A phenylalanine on a helix near the end of the chain stands out in this binding site, surrounded by leucines, a valine and loops with accessible backbone. The target is a PilZ domain-containing protein from Myxococcota, possibly a single domain of it, and the binder is a 69-residue helical minibinder.

Target sequence: MSHFRAHERRSVRLPVDLVGQRSGASSRGLVIDVSLAGAGLETEEALLAGEHLTISFATPTLWDPLVVMAVVAWAQPPQWIDAPEAGGRGRLVARAGVQFEFAAPADVLAMFDMLSAL

Starting binder: NVHGDPWYIALRPALMRILKKWWDDKEFVRRAIERFVKLVKKRRPDLTDEELDEIREELKEEFREAIAQ

Predicted structure:
């Protein structure tokens, strides 16, 4: 039973950079759904619920790139998946959901503008 | 009737939390509500201007009630 997920989100495939707020560690991720409240992520490294992140969206909008803080609401262990488009070589994928933590009103308005462009 | 849409049901509380965080920035509140209504129209292009106006007023009233607590 899933009780941690948003019911309706926009399905996307947005490359992002993730930076742990306390560790400073960076990694790449893929946003697979997004809303005003948060996003679903696929990452190569597992995340932990309660972990705080900075997410950098590189979107083709009329605005500057969007940088948003978030907290991991739930995280799944990594799963090995096949990648047929890469010649059958598999890769490690971890899924997580994050809730956005906006630092300023301008960041909220920028998120609205990004969502409207999708 | 957008009130039955799962995405709207999920987003409305998120909007209220955001508005309450900066409740005293009246220009932000106005712009955020306007942007939310535009997003609703994009997700439900079948909605009339009258229906969108009703949603706008409902959001304003819910916000006023939320900050009165």
């Amino acid at each position: 039973m899933s009780h941690f997920r948003a019911h309706e989100r926009r399905s996307v495939r947005l490359p992002v950079d993730l930076v742990g707020q306390r560790s400073g560690a960076s990694s790449r991720g893929l946003v697979i759904d997004v809303s005003l409240a948060g996003a679903g992520l696929e990452t190569e490294e597992a995340l932990l619920a309660g972990e705080h992140l900075t997410i950098s969206f590189a979107t083709p909008t009329l605005w500057d790139p969007l940088v948003v803080m978030a907290v991991v609401a739930w995280a799944q262990p990594p799963q090995w998946i096949d990648a047929p488009e890469a010649g059958g070589r598999g890769r490690l994928v971890a899924r997580a959901g994050v809730q956005f933590e906006f630092a300023a009103p301008a960041d909220v308005l920028a998120m609205f503008d990004m969502l409207s462009a999708l | 009737n957008v009130h039955g849409d799962p995405w709207y049901i999920a987003l409305r509380p998120a909007l209220m939390r955001i508005l309450k965080k900066w409740w005293d920035d009246k220009e932000f509140v106005r712009r955020a509500i306007e942007r939310f209504v535009k997003l609703v129209k994009k997700r439900r292009p079948d909605l009339t201007d009258e229906e969108l106006d009703e949603i706008r007023e409902e959001l304003k009233e819910e916000f006023r009630e939320a900050i009165a607590q």

Every structure here is computed, and every gain, loss or tie is an estimate rather than a measurement.

That phenylalanine is the target's Phe112, and the binder's second helix lies across it. The binder's first helix runs past target Leu36 and Ala37 toward Phe102, and the loop between the two helices sits near target Pro105. Each design applies one or more swaps to the parent sequence, meaning the best binder found up to that point, and is compared with it. Swaps always refer to binder positions.

## Design 1: position 42

What happens when K42F replaces a lysine on the second helix with phenylalanine?

Result: The design is predicted to bind more weakly, and the parent sequence stays. Lys42 rests against target Ser116 and hydrogen-bonds to its backbone. Phe42 still touches that serine, but its ring has no polar group to make the bond, which probably accounts for the loss.

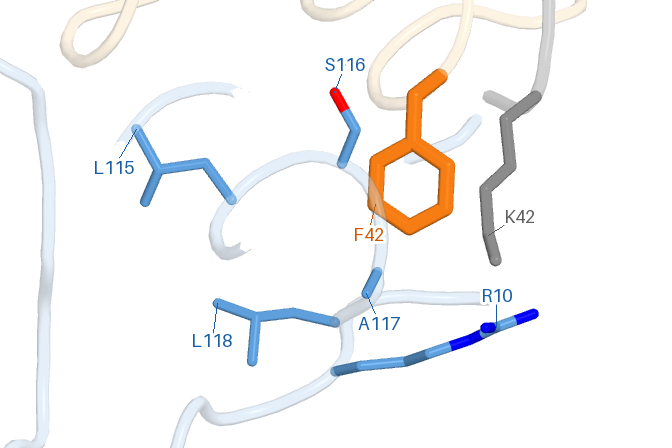
K42F near target Ser116 and Leu118, with the old side chain in gray, the new one in orange and target residues in blue. Each close-up shows one of several predicted models, with close polar atoms joined by dashes; only those that persist from model to model count as bonds in the text.

## Design 2: positions 31, 32 and 39

How does the second helix respond to R31I/A32M/L39I?

Result: Predicted affinity falls sharply, and the swaps are dropped. In the parent sequence, Arg31 lies on target Leu109, Ala32 grazes Leu109 and Phe112, and Leu39 sits against Phe112 and Leu115. The variant cannot be placed reliably on the target, so its contacts are unknown. A longer side chain at 32 or a differently branched one at 39 might disturb the fit, but no single swap can be blamed.

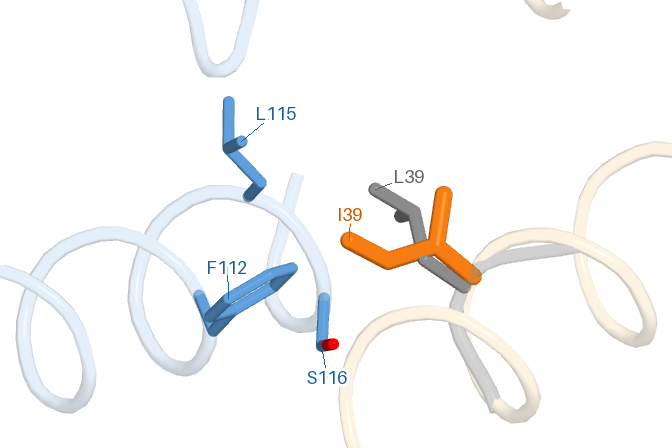
L39I beside target Phe112, Leu115 and Ser116, with the variant overlaid on the earlier design's pose.

## Design 3: position 14

What does A14T do on the first helix?

Result: This binder is predicted to bind more tightly and becomes the parent sequence. Ala14 touches only target Ala37, whereas Thr14 also reaches Leu36. Threonine adds a methyl and a hydroxyl close to the backbone, and that modest extra bulk seems to fill space beside the target's loop.

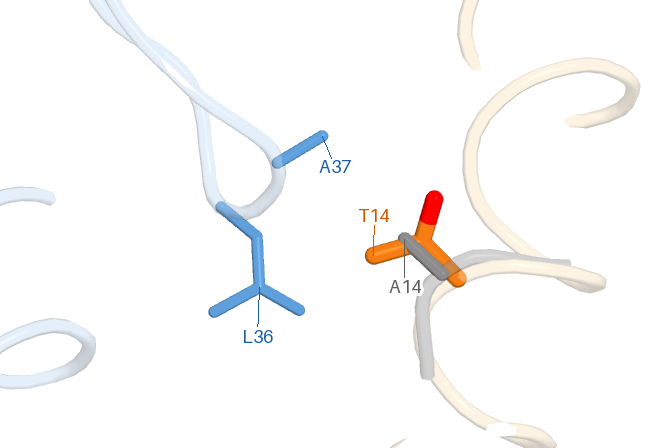
A14T next to target Leu36 and Ala37.

## Design 4: positions 7, 10 and 35

Does W7L/A10I/R35Q make a difference?

Result: Predicted affinity is essentially level, so none of the swaps is kept. Leu7 only brushes target Glu8, where Trp7 makes firm contact, while Ile10 keeps alanine's contact with Glu8 and adds target Phe4. Gln35 stays on target Phe112 but gives up arginine's contact with Leu109 and its salt bridge to Asp113. Elsewhere, binder Leu11 settles against target Leu36, and binder Lys42 loses a hydrogen bond to the backbone of target Leu118. These gains and losses may offset one another.

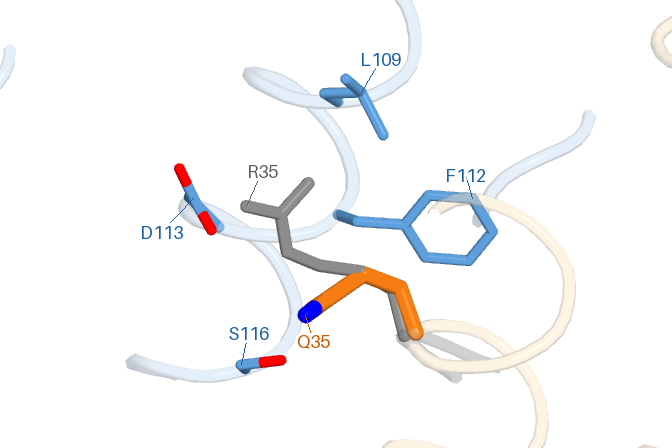
R35Q among target Leu109, Phe112, Asp113 and Ser116.

## Design 5: position 42

How does tyrosine fare in K42Y?

Result: The design is predicted to bind about as well as the parent sequence, which is retained. Lys42 now hydrogen-bonds to the backbone of both target Ser116 and Leu118. Tyr42 rests on Ser116 and keeps the bond to Leu118. Although phenylalanine was tried in a different parent sequence, the comparison suggests that a ring is acceptable here if it carries a hydrogen-bond donor.

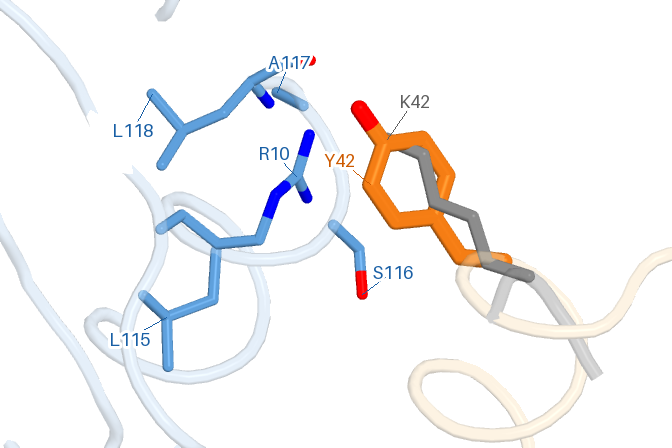
K42Y near target Ser116, Ala117 and Leu118.

## Design 6: positions 15, 31 and 35

What comes of L15F/R31T/R35N, spread over the first two helices?

Result: There is no clear change in predicted affinity, and the parent sequence stands. Leu15 only skims target Phe112, while the larger Phe15 presses on both Phe112 and Leu36. Thr31 preserves arginine's contact with target Leu109. Asn35 remains on Phe112 but loses Leu109 and the salt bridge to target Asp113. Binder Arg43 gains a hydrogen bond to the backbone of target His7, and binder Thr14 slips off Leu36. Added hydrophobic packing may be compensating for the lost charge pair.

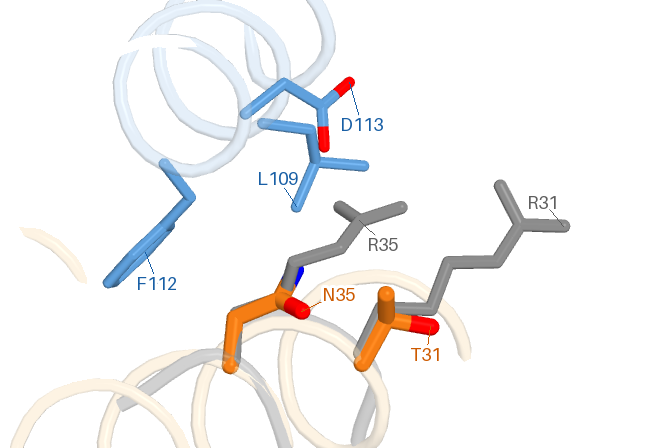
R35N and R31T facing target Leu109, Phe112 and Asp113.

## Design 7: position 43

What is the effect of R43M, which removes a charge from the second helix?

Result: Predicted binding holds steady, and the swap is not adopted. Arg43 lies against target Arg10, bringing like charges together. Met43 removes that pairing but makes only glancing contact with target His7 and Arg10. Any relief from repulsion may be small or cancelled by looser packing.

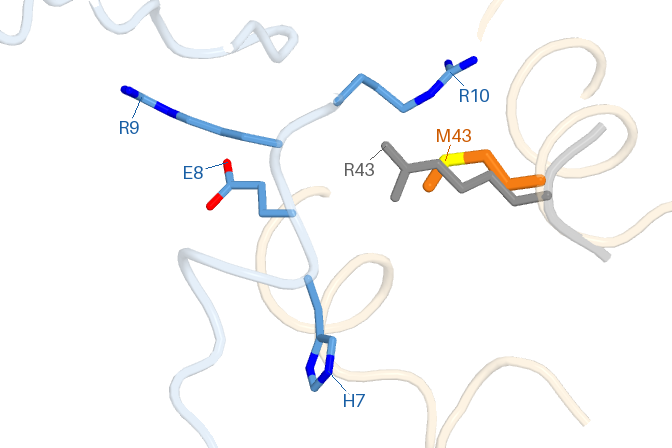
R43M beside the target stretch from His7 to Arg10.

## Design 8: position 39

What follows when L39K exchanges leucine for lysine on the second helix?

Result: The design is predicted to bind much more weakly and is set aside. Leu39 nestles against target Phe112, Leu115 and Ser116, whereas Lys39 finds no lasting contact. Binder Thr14 also loses target Leu36, and binder Lys42 loses its bond to the backbone of target Leu118. A charged amine is costly to bury against nonpolar side chains, so lysine likely abandons this patch and loosens the wider interface.

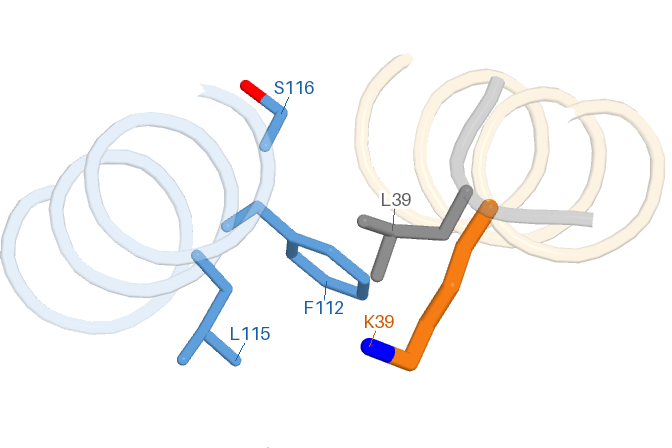
L39K opposite target Phe112, Leu115 and Ser116.

## Design 9: positions 21, 35 and 39

Where does K21R/R35Q/L39I leave the binder?

Result: Predicted affinity falls, so the parent sequence is unchanged. Arg21 makes the same hydrogen bond to the backbone of target Phe102 as lysine does. Gln35 keeps target Phe112, loses Leu109, and trades the salt bridge with Asp113 for a hydrogen bond. Ile39 holds Phe112 and target Leu115 but no longer reaches Ser116. Both designs containing L39I lose ground, hinting that leucine's shape fits better, although that swap is never tested alone.

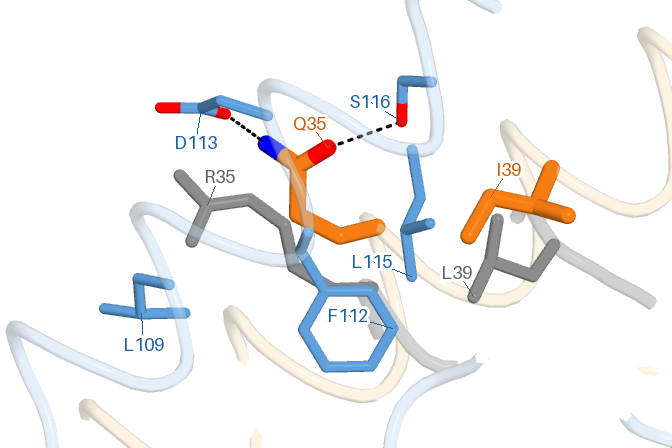
R35Q and L39I along the target helix bearing Phe112, Asp113 and Leu115.

## Design 10: positions 11, 14 and 18

How does the first helix take the larger side chains of L11R/T14F/I18W?

Result: A large drop in affinity is predicted, and all three swaps are discarded. Arg11 only grazes target Ser35 and Leu36, much as Leu11 grazes Glu8 and Leu36. Phe14 keeps target Ala37, and Trp18 keeps target Phe102 and Val108, but each loses its predecessor's contact with Leu36. The extra bulk may hold the helix away from that leucine, though the swaps cannot be judged separately.

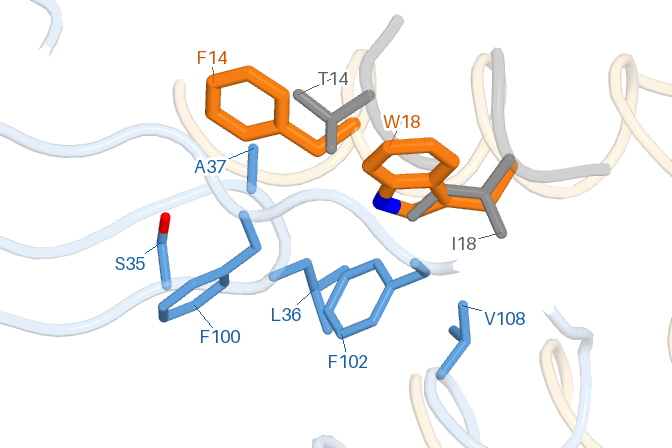
I18W and T14F near target Leu36, Ala37, Phe102 and Val108.

## Design 11: positions 10, 11 and 42

What does A10E/L11D/K42H do, with two acids on the first helix and a histidine on the second?

Result: Predicted affinity rises, and this design takes over as the parent sequence. Asp11 sits against target Leu36 and hydrogen-bonds to its backbone, where Leu11 makes only light contact. His42 preserves lysine's packing on target Ser116 and its backbone bonds to Ser116 and Leu118. Glu10 gives up alanine's contact with target Glu8 and just brushes His7 and Arg9, while binder Leu15 now packs against target Phe112.

The new backbone bond is a plausible contributor, and acids may also suit the target's nearby arginines. The gain, however, belongs to the three swaps together.

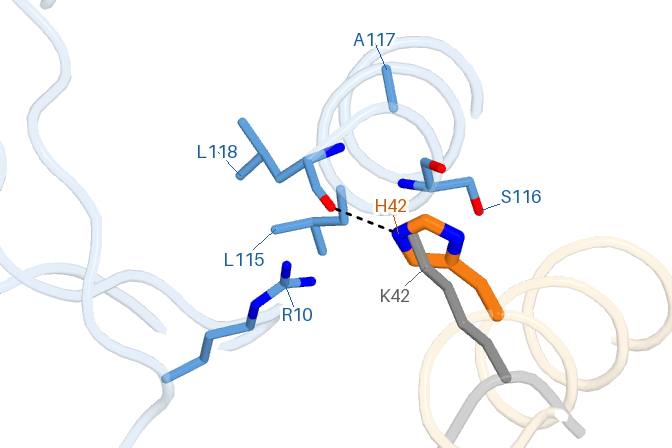
K42H near target Ser116, Ala117 and Leu118.

## Design 12: position 23

Does W23K, in the loop after the first helix, alter the prediction?

Result: The binder is expected to bind about as tightly as before, and Trp23 stays. Neither tryptophan nor lysine makes a stable contact with the target here, which likely explains why such different side chains perform alike.

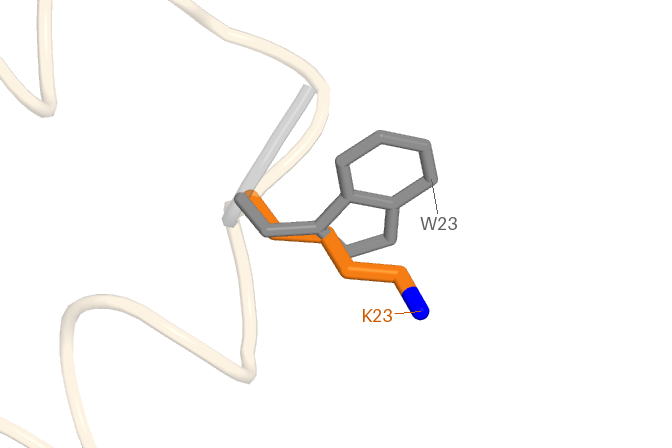
W23K, with no target residue close enough to be drawn.

## Design 13: position 43

What does R43M do in the current parent sequence?

Result: Predicted affinity again stays about where it is, and the swap is left out. This time Met43 lies against target Arg10, as Arg43 does, without the like-charge pairing. Since removing the charge makes little difference even with the contact preserved, the repulsion appears to cost little, perhaps because water screens it.

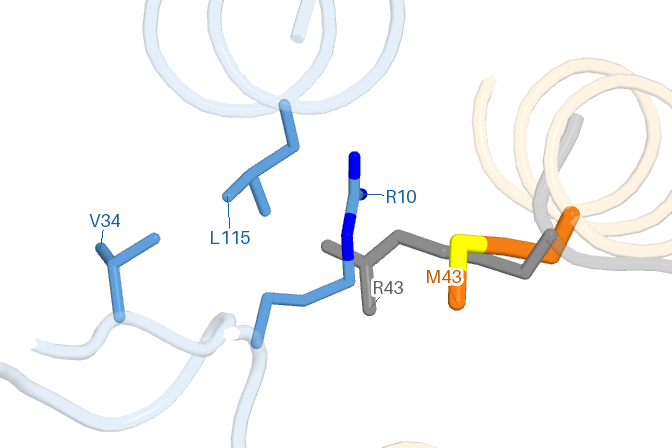
R43M with target Arg10, Val34 and Leu115.

## Design 14: position 29

What about V29I, which adds a carbon on the second helix?

Result: No real shift in binding is predicted, so Val29 remains. Neither side chain engages the target consistently, and the extra carbon apparently has nothing to offer the interface.

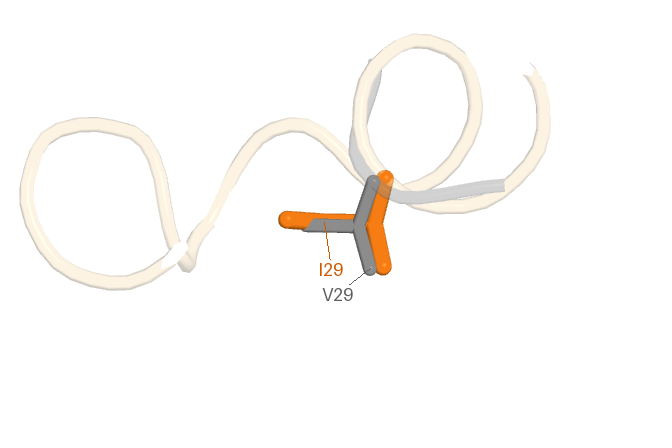
V29I, with no target residue within drawing range.

## Design 15: position 15

How does L15N play out on the first helix?

Result: The variant is predicted to bind more weakly and is not carried forward. Leu15 rests on target Phe112, while Asn15 leaves it and only skims target His7, Leu36 and Ala37. The binder shifts position: its Ile18 picks up target Ala37 and its Leu19 picks up Phe112, but Asp11 and Thr14 both lose Leu36, including Asp11's backbone bond. Together with the phenylalanine tolerated in Design 6, this suggests that a nonpolar side chain at 15 helps seat the helix.

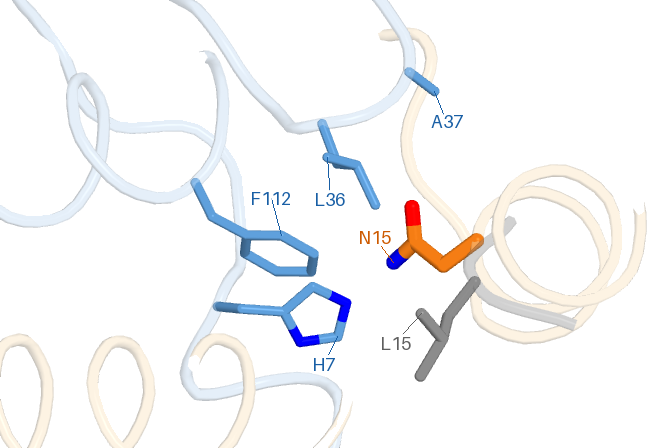
L15N among target His7, Leu36, Ala37 and Phe112.

## Design 16: position 67

What changes with I67L on the third helix?

Result: Predicted affinity scarcely moves, and the parent sequence keeps Ile67. Both isomers lack any persistent contact with the target, so the difference in branching probably goes unfelt at the interface.

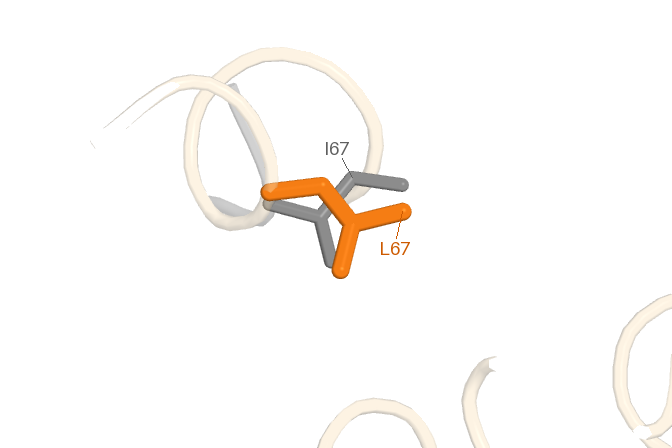
I67L, with no target residue near enough to show.

## Design 17: position 65

Does reversing a charge on the third helix with E65K matter?

Result: The two versions are predicted to bind about equally, so Glu65 is retained. Neither glutamate nor lysine forms a steady contact with the target, and the charge seems too remote to have much influence.

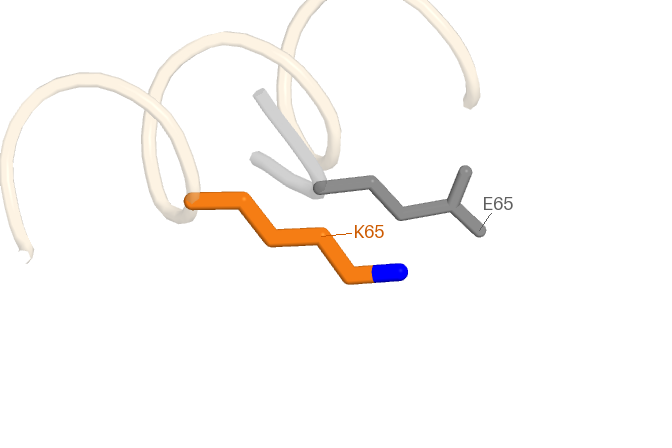
E65K, with no target residue in the close-up.

## Design 18: position 22

How does the loop handle the smaller ring of W22F?

Result: Predicted binding is comparable, and the parent sequence keeps Trp22. Tryptophan covers target Phe102, Ala103, Ala104, Pro105 and Val108. Phe22 holds on to Ala103 through Pro105 but no longer reaches Phe102 or Val108. The contacts do not explain why this smaller footprint costs so little.

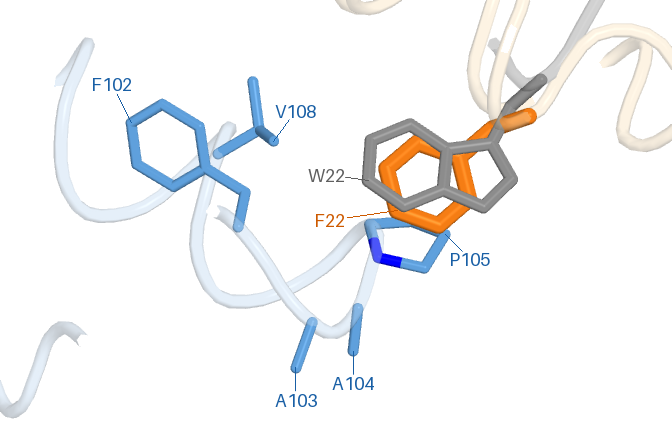
W22F against target Phe102, Ala103, Ala104, Pro105 and Val108.

## The final binder

The best binder overall is Design 11, which carries A10E/L11D/A14T/K42H relative to the start. It is predicted to bind much more tightly than the starting binder, and its interface is modelled with confidence.

Final sequence: NVHGDPWYIEDRPTLMRILKKWWDDKEFVRRAIERFVKLVKHRRPDLTDEELDEIREELKEEFREAIAQ

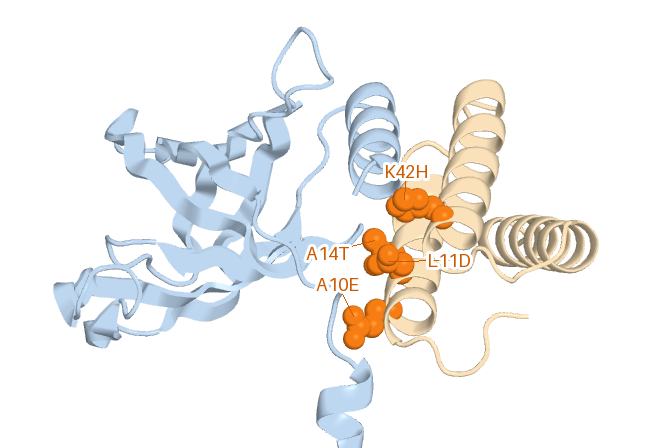
The final complex, with the target in pale blue, the binder in pale orange and the side chains that differ from the start as orange spheres.

## What this target wants

The predictions favor nonpolar cover for target Phe112, supplied by binder Leu15, Phe36 and Leu39. Leucine is the best-supported choice at 39, and leucine or possibly phenylalanine suits 15. Binder Ile18 and Phe28 extend this surface over target Val108, and either tryptophan or phenylalanine at 22 covers the region around target Pro105. Phe28 and Phe36 are never varied, so their roles rest on modelled contacts alone.

Around that core, the predictions favor close contact with target Leu36 and hydrogen bonds to the target's backbone. Compact threonine suits binder position 14, and Asp11, introduced alongside Glu10 and His42, bonds to Leu36. Binder Lys21 bonds to target Phe102, and position 42 does best with a donor such as histidine, lysine or tyrosine for the backbone near target Ser116 and Leu118. Binder Arg35 pairs with target Asp113, although some combinations lose that salt bridge at no net predicted cost.

The predictions argue against lysine at binder position 39, asparagine at 15, phenylalanine at 42, and enlarging 11, 14 and 18 together. Isoleucine at 39 is also suspect. The swaps tried at 23, 29, 43, 65 and 67 leave predicted affinity about the same.